The target is an acetyltransferase from Gimesia, possibly a single domain of it.

Target sequence: MPLPDIRRVKVSRLAIIGAGDLGYSILRLANDIPQYDPVGFFDDTCQNSSVHGLPLLGGLDSIETKWNQGACDAMVIAIGYRHMQFRRELYDRLVSLNIRLANIIHPSVILAKDACIGSGSVLFPGCILDVGSRVGNNCILNAGVTIAHDSAVEDHTICGPGVTLAGFTCVQQSCFLGTHTTIIDHINVAPNITTGAGTVVIKNLTEPALYVGVPARKLKPNIN

Starting minibinder sequence: ETSNQIIKRGTEILLELFRKYGPGFSEAEYEERLEAINELPDEPDDDPDVNPNNLSLLRVMYRHARKLEAAFSPEDQGRLEEVRALIERLEAAS

Here is the predicted structure of the unmutated complex.
């Protein structure tokens, strides 16, 4: 039974930025993590004083004020792949304000002893981070993502469910990898790349674009 | 009743529920955690505010006890409801 130990552990009050489906998913994830006590949401589009059973703390422009008033001890960004640039900009702003960004890691995640995770990253159930693997800041790894040995997912990248990286791979910043994307060993994926669901990457992806298929190819205008 | 006394009482109730219903929650763990909570001073430390960490601890324990609620006797469901009410009192004071 994962109960906090009153003698040594400060339970952090957690605010979730974004009250949509991802915010609710992260709330439910955090409820299984004894180090966090979710206390409210920040959201610009919610019309009620309460959302998902917690207070709406305010809109996103109230974050600094509420942080300075001691409304919470940590925050997590729950804004998904449709807003990749905004996610990065928001993260940078929170860091500039010295706001603590929580790592939300489900207890079922398997972490090798030397695996590293930045700050503000969310790892859903069933993820595996192998020896020498790294996950950067502000990443979202959906259920069942595997980061094999000596591989990295860099800042602001979102991996869909079942994404699998083989060894010695690097997915650079601000990528969105669709559900069940597979990347073979020794591949580099440049920043700002999107893959469609089920994409199999067998060579480096070097240009910001949408890639699809088996093997992955850049989606282009008609050539006729 | 002080905020710390409320936290002690709520925590004690939850520990008794975990003792009775919690899978893998041993008698030794019950006694150890009960001793730890009883060391909390009755008076708040410095200032009038409820200590946020202790309230958060109680809220987290209550949430986990709720997961076991289907197995509770009617009496023990009432004890869980008492904890909910205690938490509500602490939240109103903060």
């Amino acid at each position: 039974m994962p109960l906090p130990d009153i003698r040594r552990v400060k339970v952090s009050r957690l605010a979730i930025i974004g009250a949509g489906d991802l915010g609710y998913s992260i709330l439910r994830l955090a409820n299984d993590i004894p180090q966090y006590d979710p206390v409210g949401f920040f959201d610009d589009t919610c019309q009620n004083s309460s959302v998902h059973g917690l207070p709406l703390l305010g809109g996103l422009d109230s974050i600094e004020t509420k942080w300075n008033q001691g409304a919470c001890d940590a925050m997590v960004i729950a804004i998904g792949y449709r807003h990749m640039q905004f996610r990065r900009e928001l993260y940078d702003r929170l860091v500039s304000l010295n706001i603590r960004l929580a790592n939300i890691i489900h207890p079922s995640v398997i972490l090798a002893k030397d695996a590293c995770i930045g700050s503000g990253s969310v790892l859903f159930p069933g993820c595996i981070l192998d020896v020498g693997s790294r996950v950067g800041n502000n990443c979202i790894l959906n259920a069942g993502v595997t980061i094999a040995h000596d591989s990295a997912v860099e800042d602001h990248t979102i991996c869909g469910p079942g994404v699998t990286l083989a060894g010695f791979t690097c997915v650079q910043q601000s990528c969105f990898l669709g559900t069940h994307t597979t990347i073979i060993d020794h591949i580099n994926v440049a920043p700002n790349i999107t893959t469609g669901a089920g994409t199999v990457v067998i060579k480096n992806l070097t240009e910001p674009a949408l890639y699809v298929g088996v093997p992955a190819r850049k989606l282009k205008p008609n050539i006729n | 009743e002080t905020s710390n006394q409320i936290i002690k009482r709520g925590t004690e109730i939850l520990l008794e529920l975990f003792r009775k219903y919690g899978p893998g929650f041993s008698e030794a763990e019950y006694e150890e955690r009960l001793e730890a909570i009883n060391e909390l001073p009755d008076e708040p430390d410095d200032d009038p505010d409820v200590n946020p960490n202790n309230l958060s601890l109680l809220r987290v324990m209550y949430r986990h006890a709720r997961k076991l609620e289907a197995a509770f006797s009617p009496e023990d469901q009432g004890r869980l409801e008492e904890v909910r009410a205690l938490i509500e009192r602490l939240e109103a004071a903060s």

Every structure and every change in binding described here is computed, not measured.

Round 1 enters p.Asn54Arg + p.Leu57His + p.His64Tyr; relative to the starting design, predicted binding improves. All lie in the binder's third helix. Arg54 reaches the target's Ile6, where asparagine had no lasting contact. His57 keeps leucine's contacts with target Pro4, Ile6 and Val11, and its polar ring adds a hydrogen bond to the Val9 backbone. The larger Tyr64 extends histidine's contact with target Leu3 to Met1 and Pro2. Any of these could contribute, and together they become the baseline.

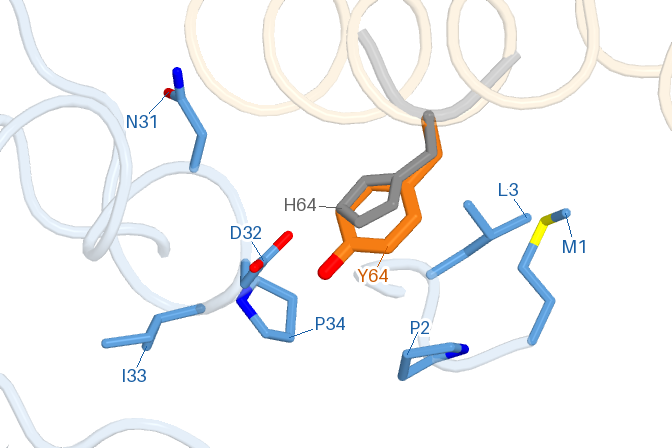
The p.His64Tyr site near target Met1, Pro2 and Leu3, with the old side chain gray, the new one orange and target residues blue. In every panel, a dashed line is a polar contact in that particular model; the text counts only contacts that most of the models share.

Round 2 tests p.Pro52Leu, and predicted affinity improves over the baseline. Proline in the third helix rests against the target's Arg13, whereas leucine only grazes it, so the contacts do not explain the gain. Leucine may simply suit the helix better. It joins the baseline.

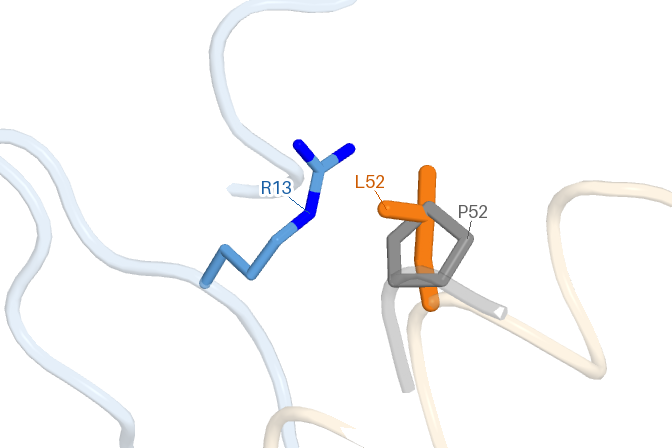
The p.Pro52Leu site beside target Arg13.

In round 3, p.Lys20Arg + p.Arg33Ile + p.Lys67Ala seems to hurt predicted binding badly. The variant cannot be placed reliably on the target. In the baseline, binder Lys20 has no stable contact, Arg33 hydrogen-bonds to the backbone of target Leu3 and Pro4, and Lys67 bonds to the Asn31 backbone and forms a salt bridge with Asp32. Neither isoleucine nor alanine can supply these polar interactions, though the blame cannot be divided. The baseline stays.

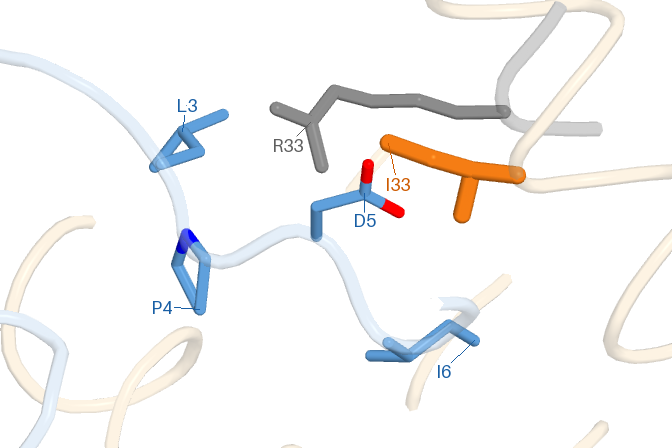
The p.Arg33Ile site with target Leu3, Pro4, Asp5 and Ile6.

Round 4 logs p.Arg33His, and predicted affinity for the target is maintained. Histidine, in the binder's second helix, gives up arginine's backbone hydrogen bonds but still lies against target Leu3 and now meets Asp5. Those bonds therefore appear dispensable, at least when other contact replaces them. With no clear gain, Arg33 is kept.

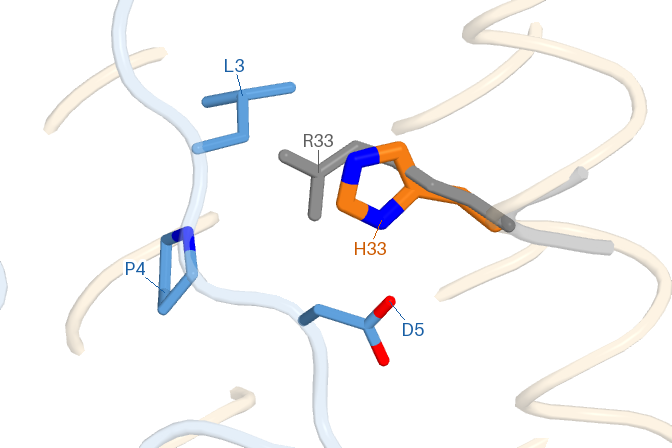
The p.Arg33His site with target Leu3, Pro4 and Asp5.

Round 5's p.Ile37Val + p.Arg63Leu is predicted to be highly detrimental to binding. No trustworthy complex emerges. Binder Ile37 only brushes the target's Ile6, but Arg63, in the third helix, hydrogen-bonds to the backbone of target Asn31 and Tyr36 and to the Asn31 side chain. Leucine has no side-chain donor, making it the likelier cause, although it is not tested alone. Both mutations are dropped.

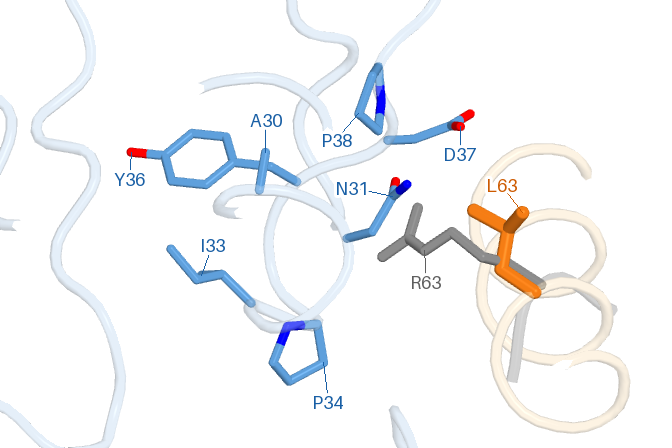
The p.Arg63Leu site with target Asn31, Tyr36 and Asp37.

Round 6 turns to p.Ala36Gln + p.Leu68Phe, and predicted binding holds. Gln36 lies against the target's Arg7 as alanine did, while Phe68 loses leucine's contact with target Met1. Elsewhere, binder His57 gains contact with target Val9, and binder Val60 loses contact with target Asp37. Both sites may tolerate larger side chains, or small effects may cancel. The baseline is unchanged.

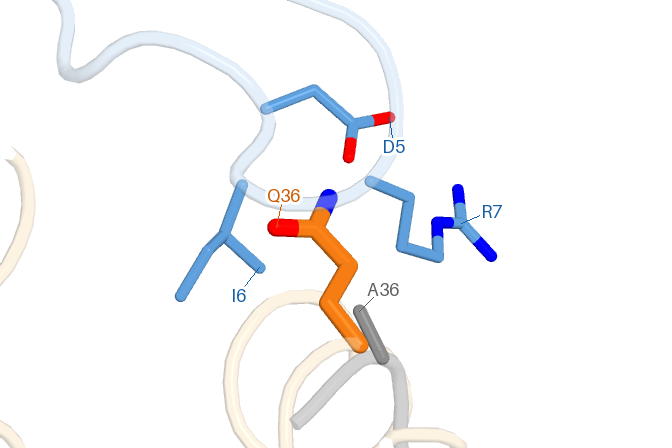
The p.Ala36Gln site with target Asp5, Ile6 and Arg7.

Round 7 enters p.Glu32Asp + p.Arg63Leu; relative to the baseline, predicted binding deteriorates sharply. The model finds no dependable binding arrangement. Binder Glu32 sits at the fringe of target Arg7 and Arg8, and aspartate keeps its charge with a shorter reach. Leu63 again removes the donors that serve target Asn31 and Tyr36. A similar loss with a different companion mutation strengthens the suspicion that Arg63 matters. The pair is discarded.

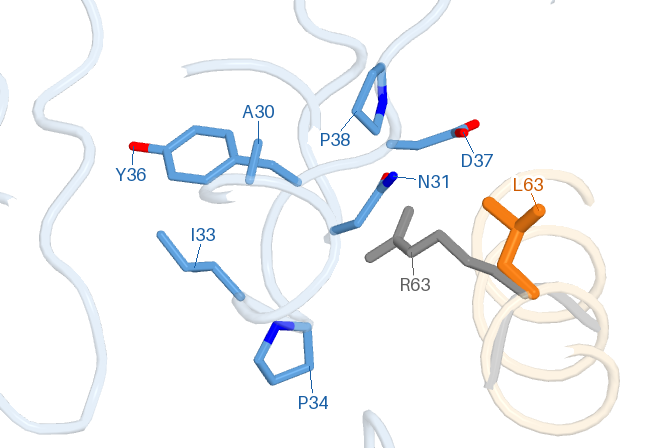
The p.Arg63Leu site, laid onto the earlier design's pose, with target Asn31, Tyr36 and Asp37.

With p.Phe25Tyr + p.Asn53Val in round 8, predicted affinity is greatly diminished versus the baseline. The binder's position becomes uncertain. Its loop residue Phe25 normally meets the target's Leu3, and tyrosine brings a hydroxyl to that nonpolar contact. Binder Asn53 leans on target Lys10 and hydrogen-bonds to the Val11 backbone, a bond that valine's side chain cannot make. Either change could be costly, and neither is kept.

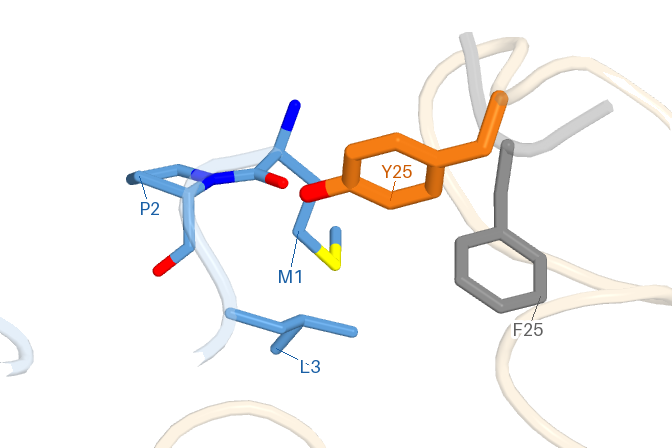
The p.Phe25Tyr site, laid onto the earlier design's pose, with target Met1, Pro2 and Leu3.

In round 9, p.Phe18Tyr + p.Arg59Tyr + p.Leu68Arg appears very harmful to predicted binding. No credible docked structure results. In the baseline, binder Phe18 covers target Met1 and Leu3, and Leu68 also touches Met1. Binder Arg59 forms a salt bridge with target Asp37 and a hydrogen bond to the Pro38 backbone. The mutations make a hydrophobic patch more polar while removing a charge pair, and these effects cannot be separated. The baseline stands.

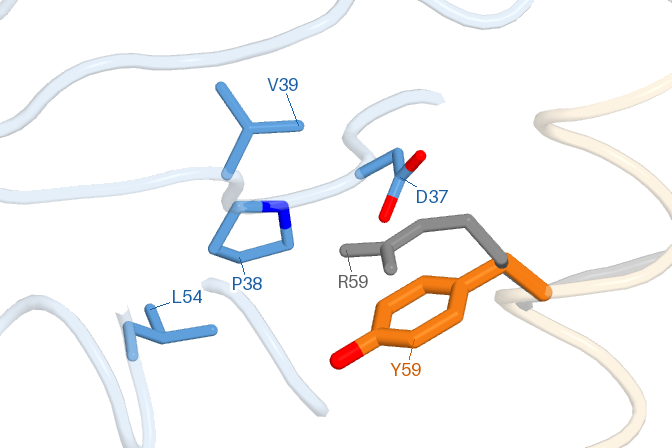
The p.Arg59Tyr site, laid onto the earlier design's pose, with target Asp37, Pro38, Val39 and Leu54.

Round 10 logs p.Leu52Met + p.Arg63Lys, and predicted affinity worsens. Met52 makes fuller contact with the target's Arg13 than leucine does. Lys63 keeps a hydrogen bond to the target's Asn31 side chain but loses those to the Asn31 and Tyr36 backbone. Its single amino group probably cannot span the acceptors that arginine's broad guanidinium reaches. The variant is set aside.

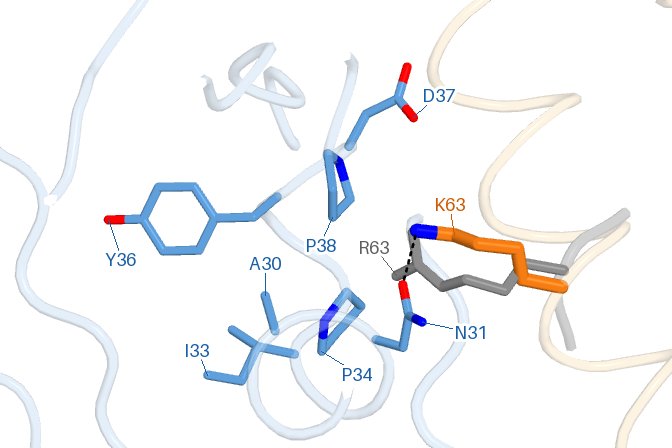
The p.Arg63Lys site with target Asn31, Tyr36 and Asp37.

Round 11's p.Asn53Ala is expected to be severely detrimental to binding. Alanine loses both the contact with target Lys10 and the hydrogen bond to the Val11 backbone, and neighboring binder Arg54 comes away from target Ile6. Because this mutation is made alone, it suggests that the asparagine anchors this end of the third helix. It also offers a plausible explanation for round 8, where valine replaced the same residue. Asn53 stays.

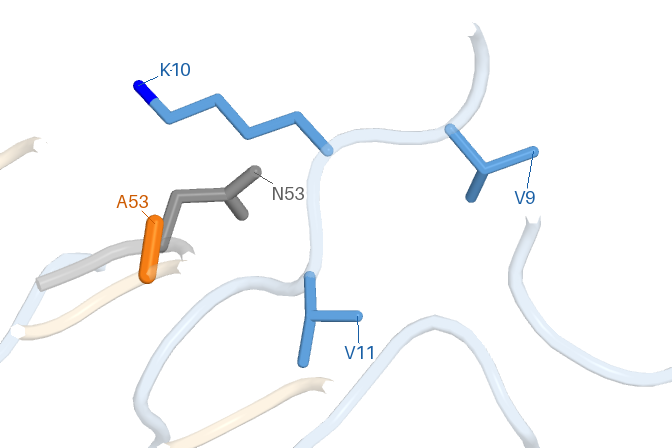
The p.Asn53Ala site with target Val9, Lys10 and Val11.

Round 12 concerns p.Val60Ala + p.Tyr64Glu, and predicted binding worsens greatly. The complex cannot be modelled with confidence. Binder Val60 normally nestles among target Pro4, Pro34 and Asp37, while Tyr64 covers target Pro2 and Leu3 and hydrogen-bonds to the Asp32 backbone. Alanine may leave a cavity, and glutamate would put negative charge beside nonpolar residues and an aspartate. Neither mutation is carried forward.

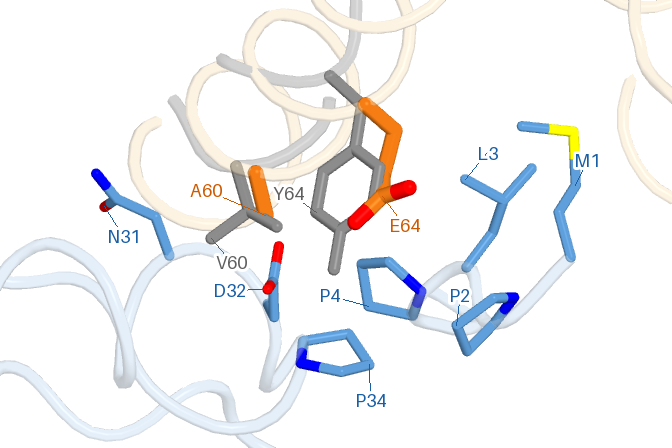
The p.Val60Ala + p.Tyr64Glu sites with target Leu3, Pro4, Asp32 and Pro34.

Round 13 enters p.Arg63Gln + p.Tyr64Asn; against the baseline, predicted binding deteriorates steeply. Again there is no reliable placement. Glutamine can donate hydrogen bonds, but it is shorter than arginine and uncharged, so it may not bridge target Asn31 and Tyr36. Asparagine offers little of tyrosine's nonpolar surface to target Pro2 and Leu3. The losses cannot be told apart, and the baseline remains.

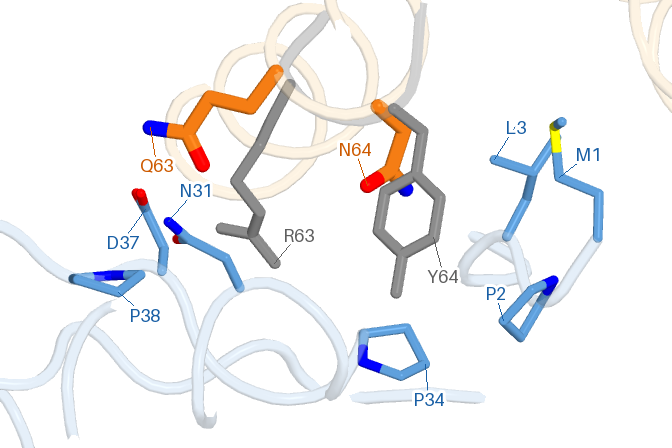
The p.Arg63Gln + p.Tyr64Asn sites, laid onto the earlier design's pose, with target Pro2, Leu3, Asn31 and Pro34.

With p.Thr11Ile + p.Leu68Ile in round 14, predicted affinity improves over the baseline. Ile11, in the binder's first helix, comes just within reach of target Ile6, where threonine had no lasting contact. Ile68 touches target Met1 more lightly than leucine did. Such faint contacts hardly explain the gain, which might reflect better packing within the binder. Both mutations enter the baseline.

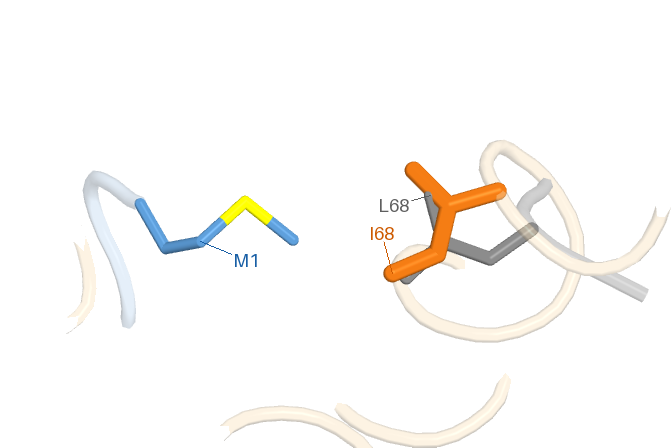
The p.Leu68Ile site beside target Met1.

In round 15, p.Tyr64Val seems not to matter for predicted binding. Valine keeps contact with the target's Leu3 but gives up tyrosine's contacts with Met1, Pro2 and Pro34 and its hydrogen bond to the Asp32 backbone. A modest nonpolar side chain against Leu3 apparently suffices, which cautions against crediting tyrosine alone for round 1. The baseline retains Tyr64.

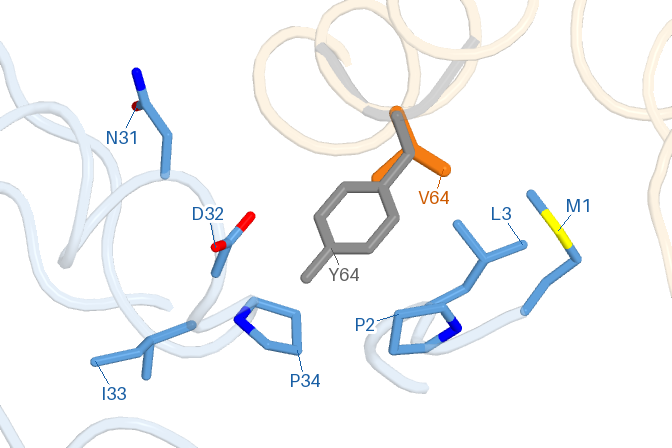
The p.Tyr64Val site with target Met1, Pro2, Leu3, Asp32 and Pro34.

Round 16 logs p.Ala36Ser + p.Leu40Glu + p.Ile68Val, and predicted affinity worsens markedly. Ser36 still meets target Arg7, Val68 still grazes target Met1, and Glu40, in a binder loop, sits closer against target Ile6 than leucine did. No contact disappears to account for the drop. A charge against a hydrophobic side chain may be costly, and serine favors helices less than alanine, but both explanations are conjecture. The mutations are dropped.

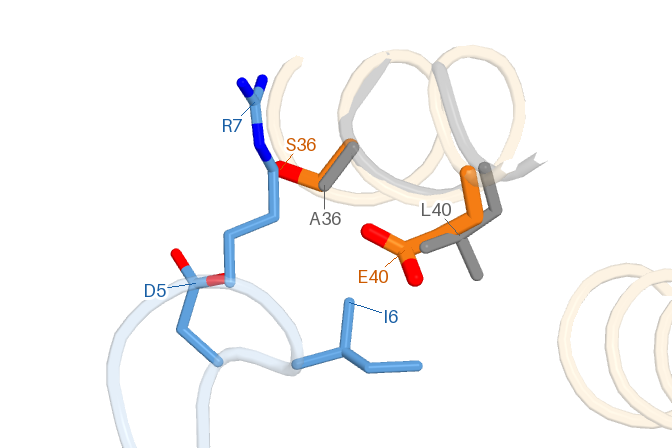
The p.Ala36Ser + p.Leu40Glu sites with target Asp5, Ile6 and Arg7.

Round 17's p.Arg63Lys is predicted to be detrimental to binding. Lysine forms a salt bridge with the target's Asp37 but abandons arginine's contact with Asn31 and its hydrogen bonds to the Asn31 and Tyr36 backbone. Tested alone, it indicates that positive charge is not enough. Those backbone bonds, also lost in round 10, seem to be what counts. Arg63 stays.

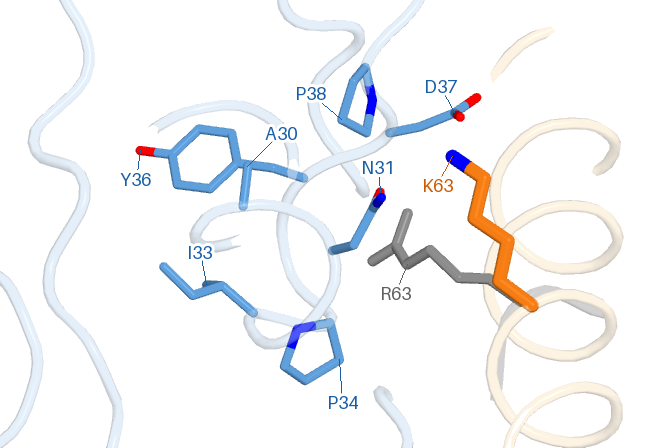
The p.Arg63Lys site with target Asn31, Tyr36 and Asp37.

The best design is the baseline set in round 14, carrying p.Thr11Ile + p.Pro52Leu + p.Asn54Arg + p.Leu57His + p.His64Tyr + p.Leu68Ile. Its interface is modelled with confidence, and it is predicted to bind far better than the starting design.

Final sequence: ETSNQIIKRGIEILLELFRKYGPGFSEAEYEERLEAINELPDEPDDDPDVNLNRLSHLRVMYRYARKIEAAFSPEDQGRLEEVRALIERLEAAS

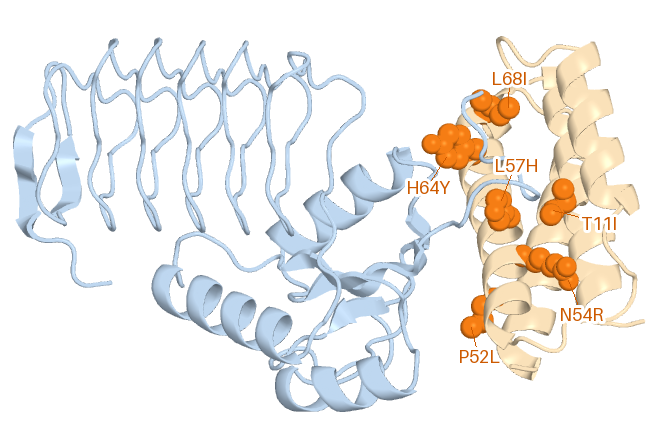
The whole final complex, with the target pale blue, the binder pale orange and side chains that differ from the start as orange spheres.

Against this target, the predictions favor a binder whose third helix combines hydrogen bonds to the target's backbone with nonpolar cover for its N-terminal segment. The clearest preferences are binder Asn53, whose amide bonds to target Val11, and binder Arg63, which bridges target Asn31 and Tyr36. Leucine is preferred to proline at binder position 52. With less direct evidence, the models support binder His57 for bonding to target Val9, and binder Arg59 and Lys67 for pairing with target Asp37 and Asp32.

Around target Met1, Leu3, Pro4 and Pro34, the favored binder side chains are largely hydrophobic: Phe18, Phe25, Val60, and tyrosine or valine at position 64. Binder position 33 accepts arginine or histidine, and isoleucines at 11 and 68 are favored as a pair. The predictions argue against removing the amide at 53 or replacing arginine at 63, even with lysine. More tentatively, since those mutations come in groups, they discourage shrinking Val60 or placing charged or small polar side chains against the target's Met1, Leu3 and Ile6, although binder Arg54 is tolerated near Ile6.